Tuning a helical minibinder against a heptose phosphatase

The starting design was a 63-residue minibinder that laid two helices against D,D-heptose 1,7-bisphosphate phosphatase from Herpetosiphon. Nothing here was measured; every structure and every effect on binding is a prediction.

Target sequence: MSQPAVFIDRDGTINVEVNYLHQPELVQLEQTVGQAIARLNQAGFLVLVVTNQSGIARGYYRAEDMHLVHQRISELLQPFNAHIDAWYYCPHHPEVTGDCACRKPNLGMFEQAQAEFAIDLSRSWMIGDKLLDVQAGINLGVPAIMVATGYGTQHQHDLPEHAMLVANLNAAVDLIVQE

Starting binder: RITIRELLPIMSALIVELIEVKRELRERDDGDDEVREAAREVREAIKEVIRDYRELLRELARQ

Below, residues numbered up to 63 are the binder's, and those above 100 are the target's. On the first helix, Leu8 and Pro9 rested against the target's His162 and Glu161, respectively. Ile15 and Val16 covered Met164, Ile19 met Leu175, and Arg26 formed a salt bridge with Glu179.

On the second helix, Ile50 sat against the target's Trp125, while Tyr53 lay across Pro143 and Met164 and hydrogen-bonded to the backbone of His162. Arg54 reached into the loop from Leu121 to Ser124, and Leu57 leaned on Gly141, Val142 and Pro143. This design was the first incumbent, the best so far from which each variant was made.

1. The first variant changed arginine 5 to serine and arginine 54 to tyrosine. Arg5 had only grazed the target's Glu161 and His162, whereas Arg54 had hydrogen-bonded to the backbone of Leu121, Ser122 and Ser124. Predicted effect: strongly unfavorable for binding. No reliable bound arrangement emerged, and the starting design stayed. Tyrosine probably could not replace arginine's spread of hydrogen-bond donors, though the paired mutations left the blame uncertain.

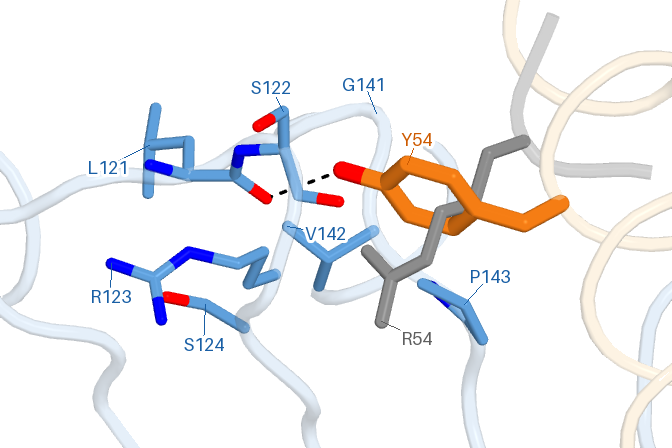
Arginine 54 to tyrosine, with the old side chain in gray, the new one in orange, and target residues Leu121 to Ser124 and Gly141 to Pro143 in blue. In every panel, a dashed line is a polar contact in that particular model; the discussion ignores those that don't recur across predictions.

2. Next came isoleucine 19 to leucine, at a position resting against Leu175 on a target helix. This variant was expected to bind more strongly than the incumbent, and it took over. Leu19 kept the Leu175 contact, and the binder's Ser12 gained a hydrogen bond to the backbone of Ala163. Moving the side chain's branch one carbon outward may have let the helix settle more comfortably.

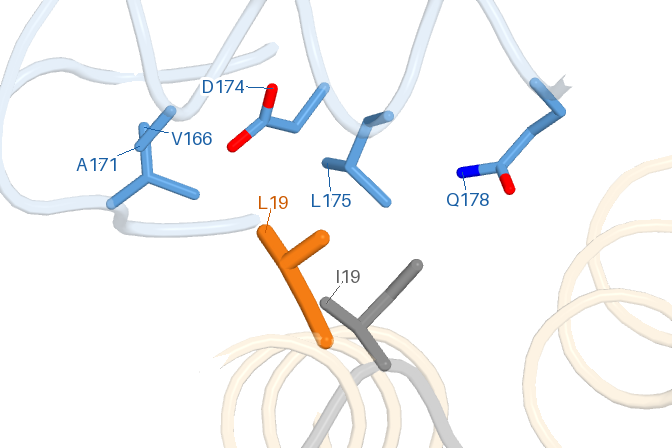
Isoleucine 19 to leucine, among the target's Val166, Ala171, Asp174, Leu175 and Gln178.

3. This variant paired leucine 8 to phenylalanine with arginine 54 to lysine. In the new incumbent, Leu8 just brushed the target's Glu161, while Arg54 bonded to the backbone of Ser122 and Ser124 and lay against Arg123 and Pro143. I'd call the pair a heavy loser for predicted binding. The binder could not be placed with confidence. If position 54 was responsible, positive charge alone was not enough, perhaps because lysine lacks arginine's broad, flat guanidinium group.

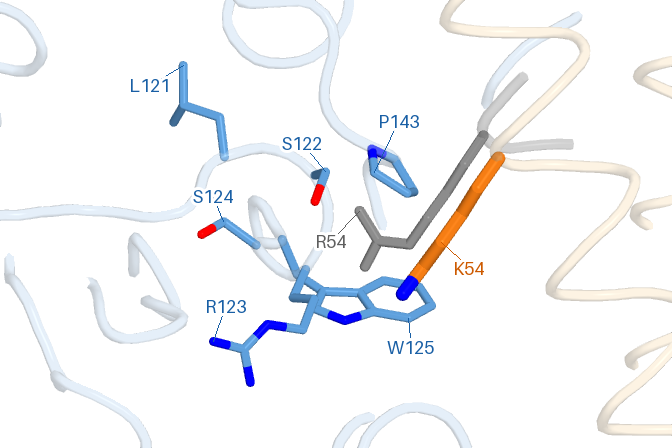
Arginine 54 to lysine, beside target residues Leu121 to Trp125 and Pro143.

4. The same positions changed again, now leucine 8 to tyrosine and arginine 54 to methionine. Leu8 had been at the fringe of the target's Glu161, and Arg54 had held the Ser122 loop. The computed effect on binding was sharply unfavorable, and no dependable complex appeared. Methionine is long and flexible but cannot donate hydrogen bonds to backbone carbonyls, a plausible cause, although Tyr8 may have contributed.

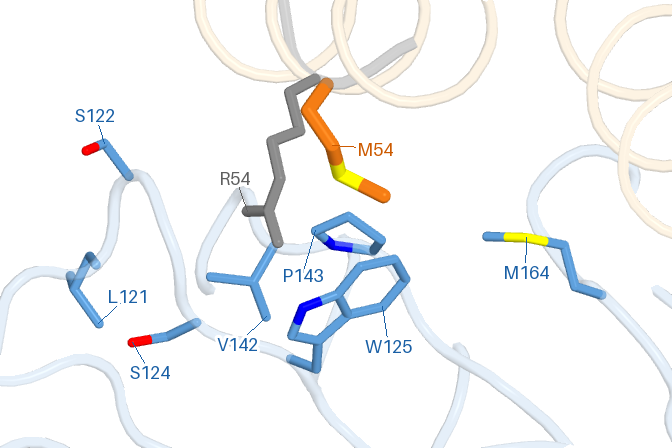
Arginine 54 to methionine, overlaid on the earlier design's pose near the target's Ser122, Ser124, Trp125 and Pro143.

5. Three mutations came together: arginine 5 to methionine, arginine 43 to methionine and leucine 60 to phenylalanine. Arg5 had skimmed the target's Glu161 and His162, Arg43 had skimmed Gln178 and Glu179, and Leu60 had no lasting contact. The variant was predicted to bind more weakly than the incumbent, and it was dropped. Met5 grazed His162, Met43 settled against Gln178 and Glu179, and Phe60 reached Ile138, while Ser12 shifted its backbone hydrogen bond from Ala163 to Glu161. Removing positive charges near target glutamates may have cost more than the added packing returned.

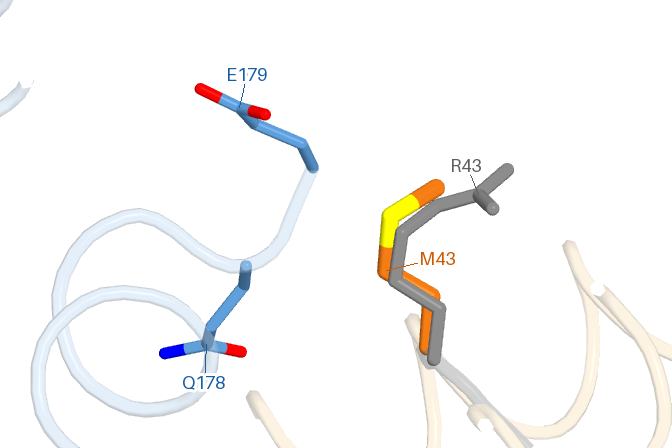
Arginine 43 to methionine, next to the target's Gln178 and Glu179.

6. Here the only mutation was arginine 54 to leucine, replacing the side chain that bonded to the target's Ser122 and Ser124 and leaned on Pro143. On the prediction, I'd call it a loser for binding by a wide margin. It yielded no trustworthy placement, and this time position 54 alone was responsible. The loop's backbone likely needed a long, polar partner, and leucine is short and greasy.

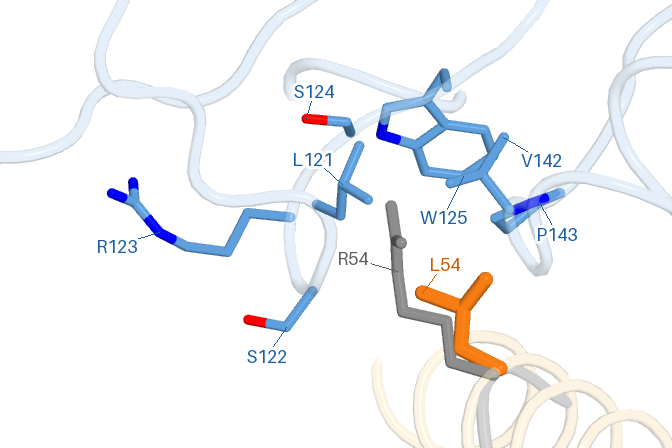
Arginine 54 to leucine, overlaid on the earlier design's pose beside target residues Leu121 to Trp125, Val142 and Pro143.

7. The next variant combined isoleucine 15 to asparagine with lysine 47 to glutamine. Ile15 had nestled against the target's Met164 and Leu175, while Lys47 had scarcely reached Gln178. Modelled effect: very unfavorable for binding. The binder found no convincing seat. A polar amide against that hydrophobic patch seems the likelier culprit, but the mutations were not separated.

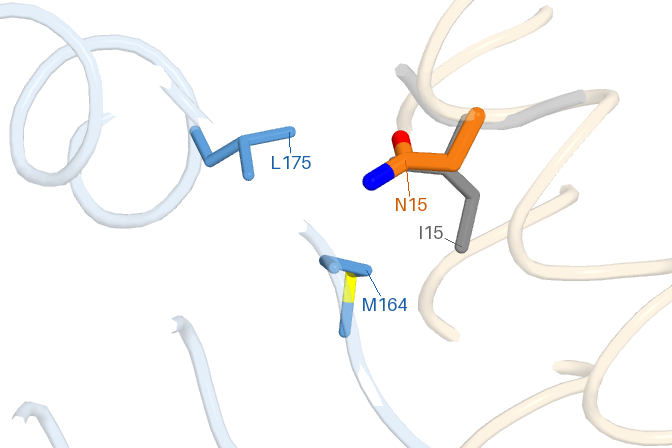
Isoleucine 15 to asparagine, overlaid on the earlier design's pose with the target's Met164 and Leu175.

8. Leucine 8 to threonine arrived with isoleucine 46 to arginine. Leu8 had made slight contact with the target's Glu161, and Ile46 had rested on Gln178. This variant was predicted to bind less well than the incumbent. Thr8 touched and hydrogen-bonded to His162, but Arg46 only glanced off Asp174, Leu175 and Gln178. Ile15 also lost Leu175 and Leu57 lost Val142, suggesting that the new hydrogen bond did not pay for looser hydrophobic packing.

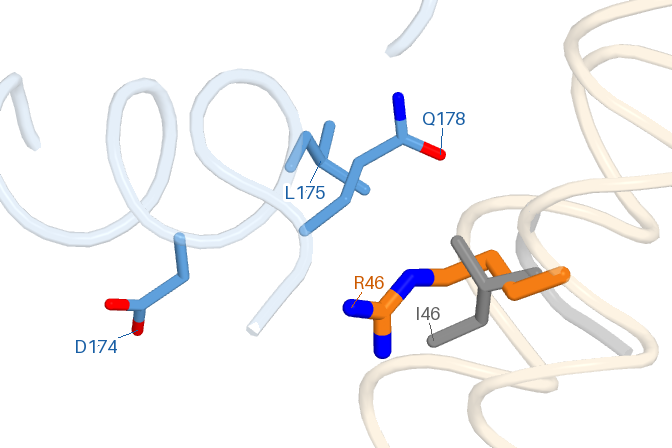
Isoleucine 46 to arginine, near the target's Asp174, Leu175 and Gln178.

9. This variant changed serine 12 to valine and arginine 54 to leucine. Both old residues had hydrogen-bonded to target backbone, Ser12 at Ala163 and Arg54 at Ser122 and Ser124. I'd call this a severe loser for modelled binding. No credible complex formed. Leu54 had already done as much alone, so the result said little about Val12 except that it offered no rescue.

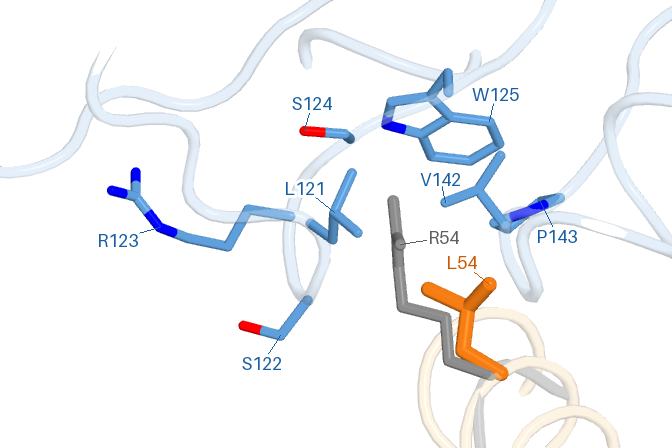
Arginine 54 to leucine, set on the earlier design's pose with the target's Ser122, Arg123, Ser124 and Pro143.

10. Valine 16 to phenylalanine altered a residue that sat against the target's Met164. Expected effect: deeply unfavorable for binding. The binder no longer had a well-defined position. A large, rigid ring probably did not fit where the helix passed over Met164, however well its hydrophobic character matched.

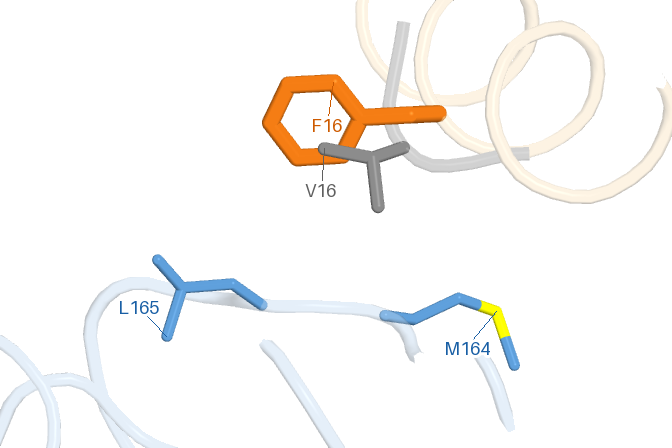
Valine 16 to phenylalanine, beside the target's Met164 and Leu165.

11. Two neighbors changed together, isoleucine 15 to leucine and valine 16 to leucine. Both had touched the target's Met164, and Ile15 had also met Leu175. The variant was predicted to bind more tightly than the incumbent, and both mutations were carried forward. The leucines kept those partners. Elsewhere, Lys22 and Arg54 gained hydrogen bonds to the backbone of Val177 and Arg123, respectively, and Arg43 closed on Gln178, while Ser12 let go of Ala163. Leucine favors helices and is more pliable than phenylalanine, which may have improved the overall seating.

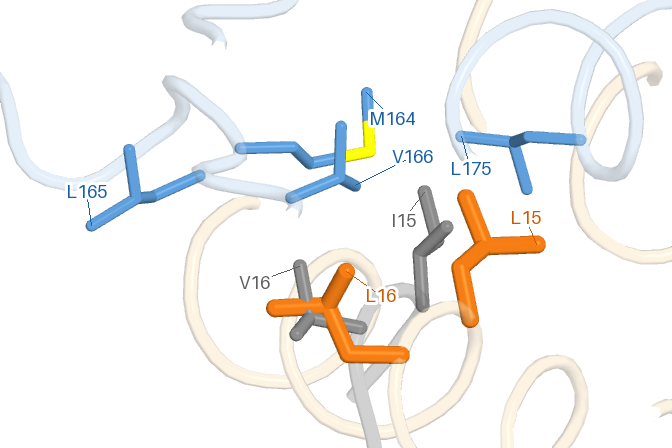
Isoleucine 15 to leucine and valine 16 to leucine, with the target's Met164, Leu165, Val166 and Leu175.

12. Leucine 19 to isoleucine was joined by arginine 43 to lysine. Leu19 had lain against the target's Asp174 and Leu175, and Arg43 against Gln178. I'd call the combination a big loser for computed binding. Lys43 added a hydrogen bond to the Gln178 backbone, but Ile19 kept only Leu175. Lys22 lost its backbone bonds to Asp174 and Val177, as did Ser12 to His162. Isoleucine may have unsettled the first helix, in keeping with variant 2, though Lys43 could have shared the blame.

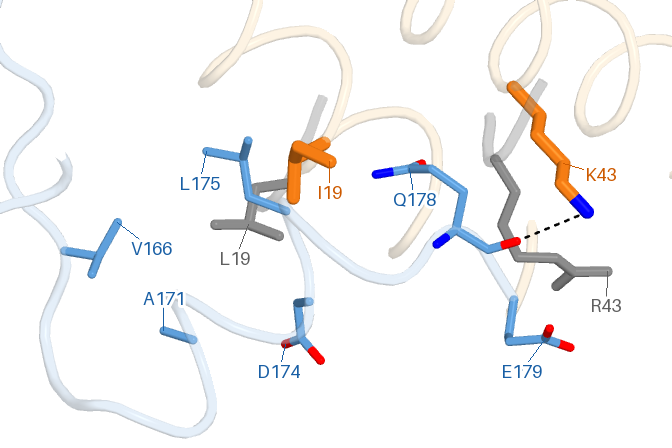
Leucine 19 to isoleucine and arginine 43 to lysine, near the target's Asp174, Leu175, Gln178 and Glu179.

13. This variant took arginine 5 to tyrosine and leucine 57 to lysine. Arg5 had no consistent partner by then, while Leu57 rested on the target's Pro143. The predicted effect was highly unfavorable for binding, and no reliable placement was found. Pressing a charged amine against a nonpolar proline was probably costly, although Tyr5 was not tested alone.

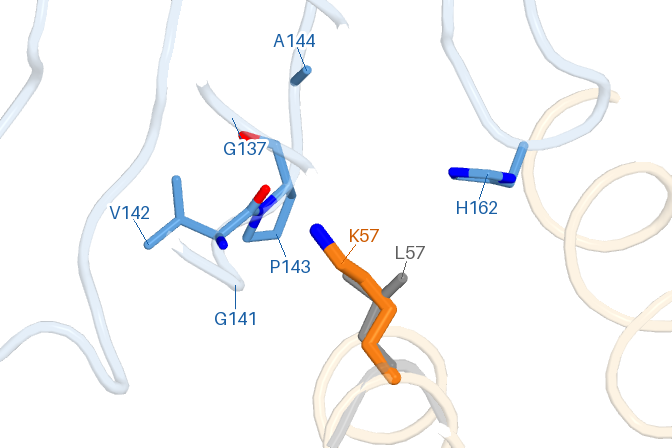
Leucine 57 to lysine, overlaid on the earlier design's pose near the target's Gly141, Val142, Pro143 and His162.

14. Next were leucine 8 to methionine and proline 9 to alanine, at positions touching the target's His162 and Glu161, respectively. The variant was expected to show stronger binding than the incumbent and replaced it. Both contacts survived, Ser12 moved its backbone hydrogen bond from His162 to Glu161, and Leu57 picked up Gly141. Alanine restores the backbone NH that proline lacks, so a more regular helix is one possible reason; methionine's flexible fit against His162 is another.

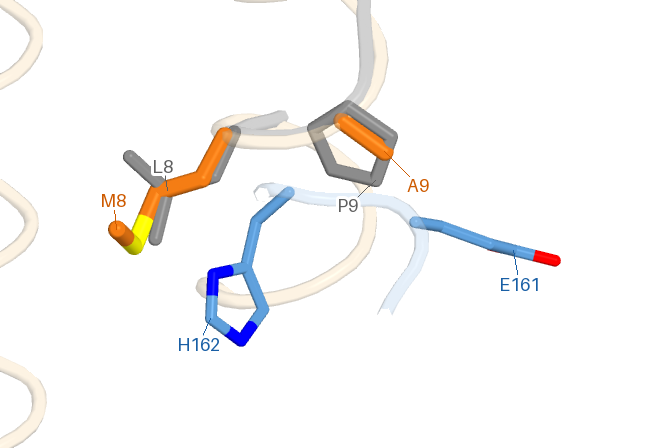
Proline 9 to alanine and leucine 8 to methionine, beside the target's Glu161 and His162.

15. This variant carried leucine 19 to valine, arginine 23 to lysine and leucine 57 to phenylalanine. Leu19 had touched the target's Asp174 and Leu175, Arg23 had no steady partner, and Leu57 had covered Gly141 to Pro143. I'd call the trio a loser for predicted binding. Val19 kept its partners, Lys23 formed a salt bridge with Asp174, and Phe57 traded Gly141 for Ile138 and His162. However, Arg26 lost its own bridge to Asp174, Ser12 lost its bond to Glu161, and the binder's Glu6 drew close to that same glutamate. The new bridge apparently just replaced an old one, and charge repulsion may have added a cost.

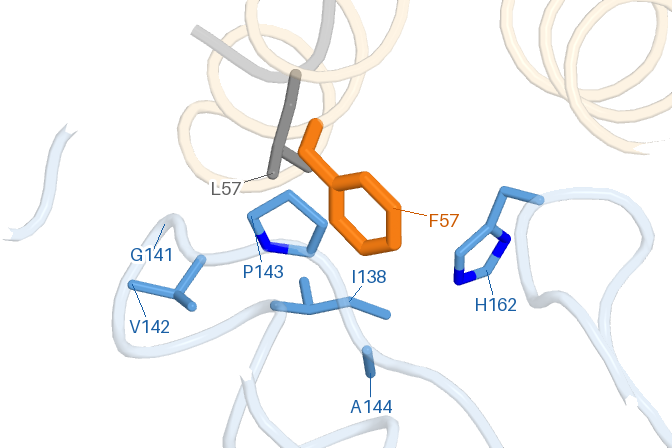
Leucine 57 to phenylalanine, among the target's Ile138, Gly141 to Ala144, and His162.

16. Arginine 43 to lysine came with isoleucine 50 to arginine. Arg43 had leaned on the target's Gln178, and Ile50 on Trp125. Computed effect: strongly unfavorable for binding. Arg50 touched Trp125 and Gln178 and bonded to the backbone of Leu175 and Ile176, and Ser12 gained a bond to the His162 backbone. But Lys43 made only glancing contacts, Leu15 lost Met164, and Lys22 lost its bonds to Asp174 and Val177. The long arginine may have wedged the first helix away, though Lys43, also present in variant 12, remained a suspect.

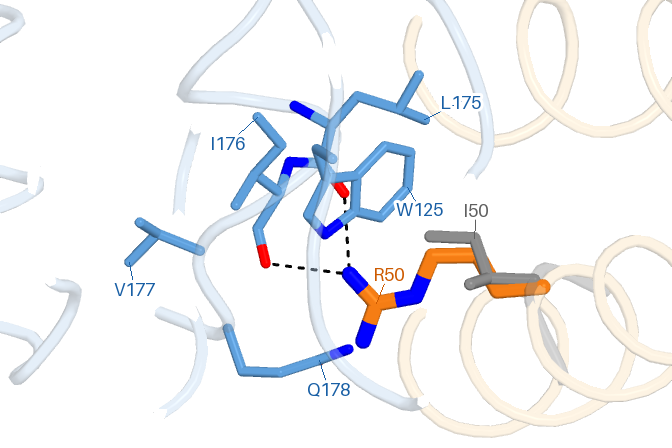
Isoleucine 50 to arginine, with the target's Trp125 and Leu175 to Gln178.

17. Leucine 15 to isoleucine restored the original residue at a position facing the target's Met164 and Leu175. The variant was expected to show weaker binding than the incumbent, so Leu15 stayed. Ile15 kept both partners and Leu16 regained contact with Met164, so the contacts did not explain the drop. The single change did show that leucine was preferred here, perhaps because isoleucine's branch near the backbone sits less easily in a helix.

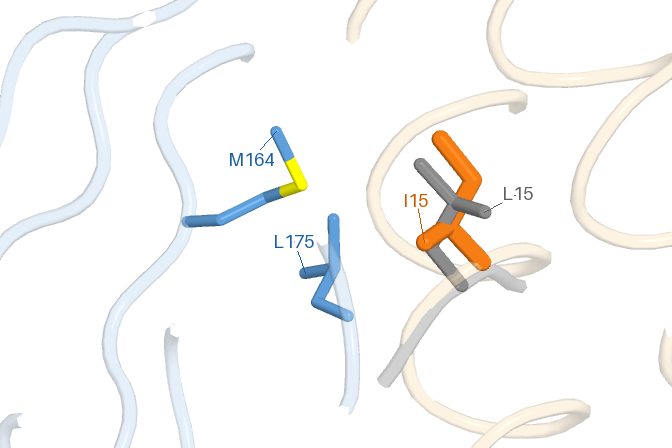
Leucine 15 to isoleucine, against the target's Met164 and Leu175.

18. This variant brought arginine 5 to glutamate, arginine 28 to methionine and leucine 60 to tyrosine. Arg5 had lightly brushed the target's His162, and neither Arg28 nor Leu60 had a persistent contact. I'd call this set a winner for predicted binding, and it became the incumbent. Glu5 settled against His162, Tyr60 spanned Ile138 and His162, and Met28 still had no regular partner. Enclosing His162 from both helices plausibly helped, but no single mutation could be credited.

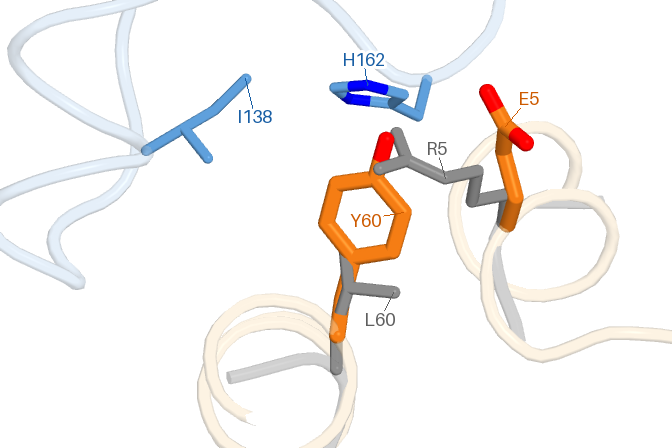
Leucine 60 to tyrosine and arginine 5 to glutamate, with the target's Ile138 and His162.

Variant 18 was the best design overall, predicted to bind far better than the start and with a confidently modelled interface. It carried Glu5, Met8, Ala9, Leu15, Leu16, Leu19, Met28 and Tyr60 as its mutations.

Final binder: RITIEELMAIMSALLLELLEVKRELREMDDGDDEVREAAREVREAIKEVIRDYRELLREYARQ

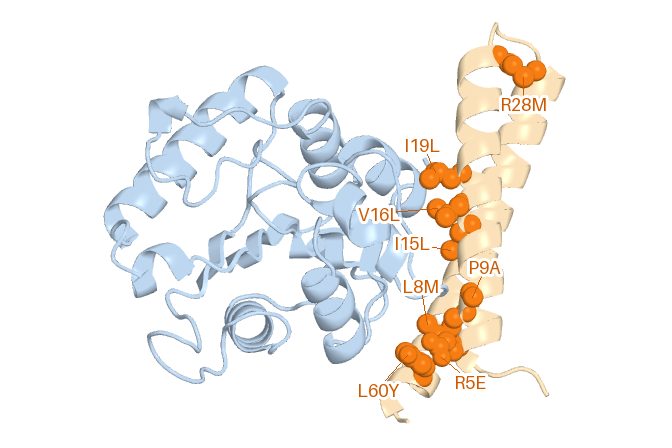
The whole final complex, with the target in pale blue, the binder in pale orange, and side chains that differ from the start as orange spheres.

So what does this target want? The predictions favor arginine at binder position 54, hydrogen-bonded to the backbone of the target's Ser122 and Ser124. Leucine alone there undid the modelled complex, and variants carrying tyrosine, lysine or methionine fared similarly. Nearby, the best design kept a hydrophobic face, with Ile46 on Gln178, Ile50 on Trp125, Tyr53 across Pro143 and Met164, and Leu57 over Gly141 to Pro143.

On the first helix, the predictions favor leucine over isoleucine at 15 and 19, facing the target's Leu175, and accept leucine but not phenylalanine at 16. Polar side chains flanked this patch, with Ser12 bonded to the backbone of Glu161 and His162, Lys22 to that of Asp174 and Val177, and Arg26 paired with Asp174. Around Glu161, His162 and Ile138, the favored residues were Met8 with Ala9 and Glu5 with Tyr60, each supported only as part of a group.

The predictions also caution against polar or charged side chains at 15, 46, 50 and 57, and against replacing Arg43, although all of those changes came with other mutations. New contacts alone were a poor guide: several variants gained a hydrogen bond or salt bridge, loosened the interface elsewhere, and were predicted to bind worse.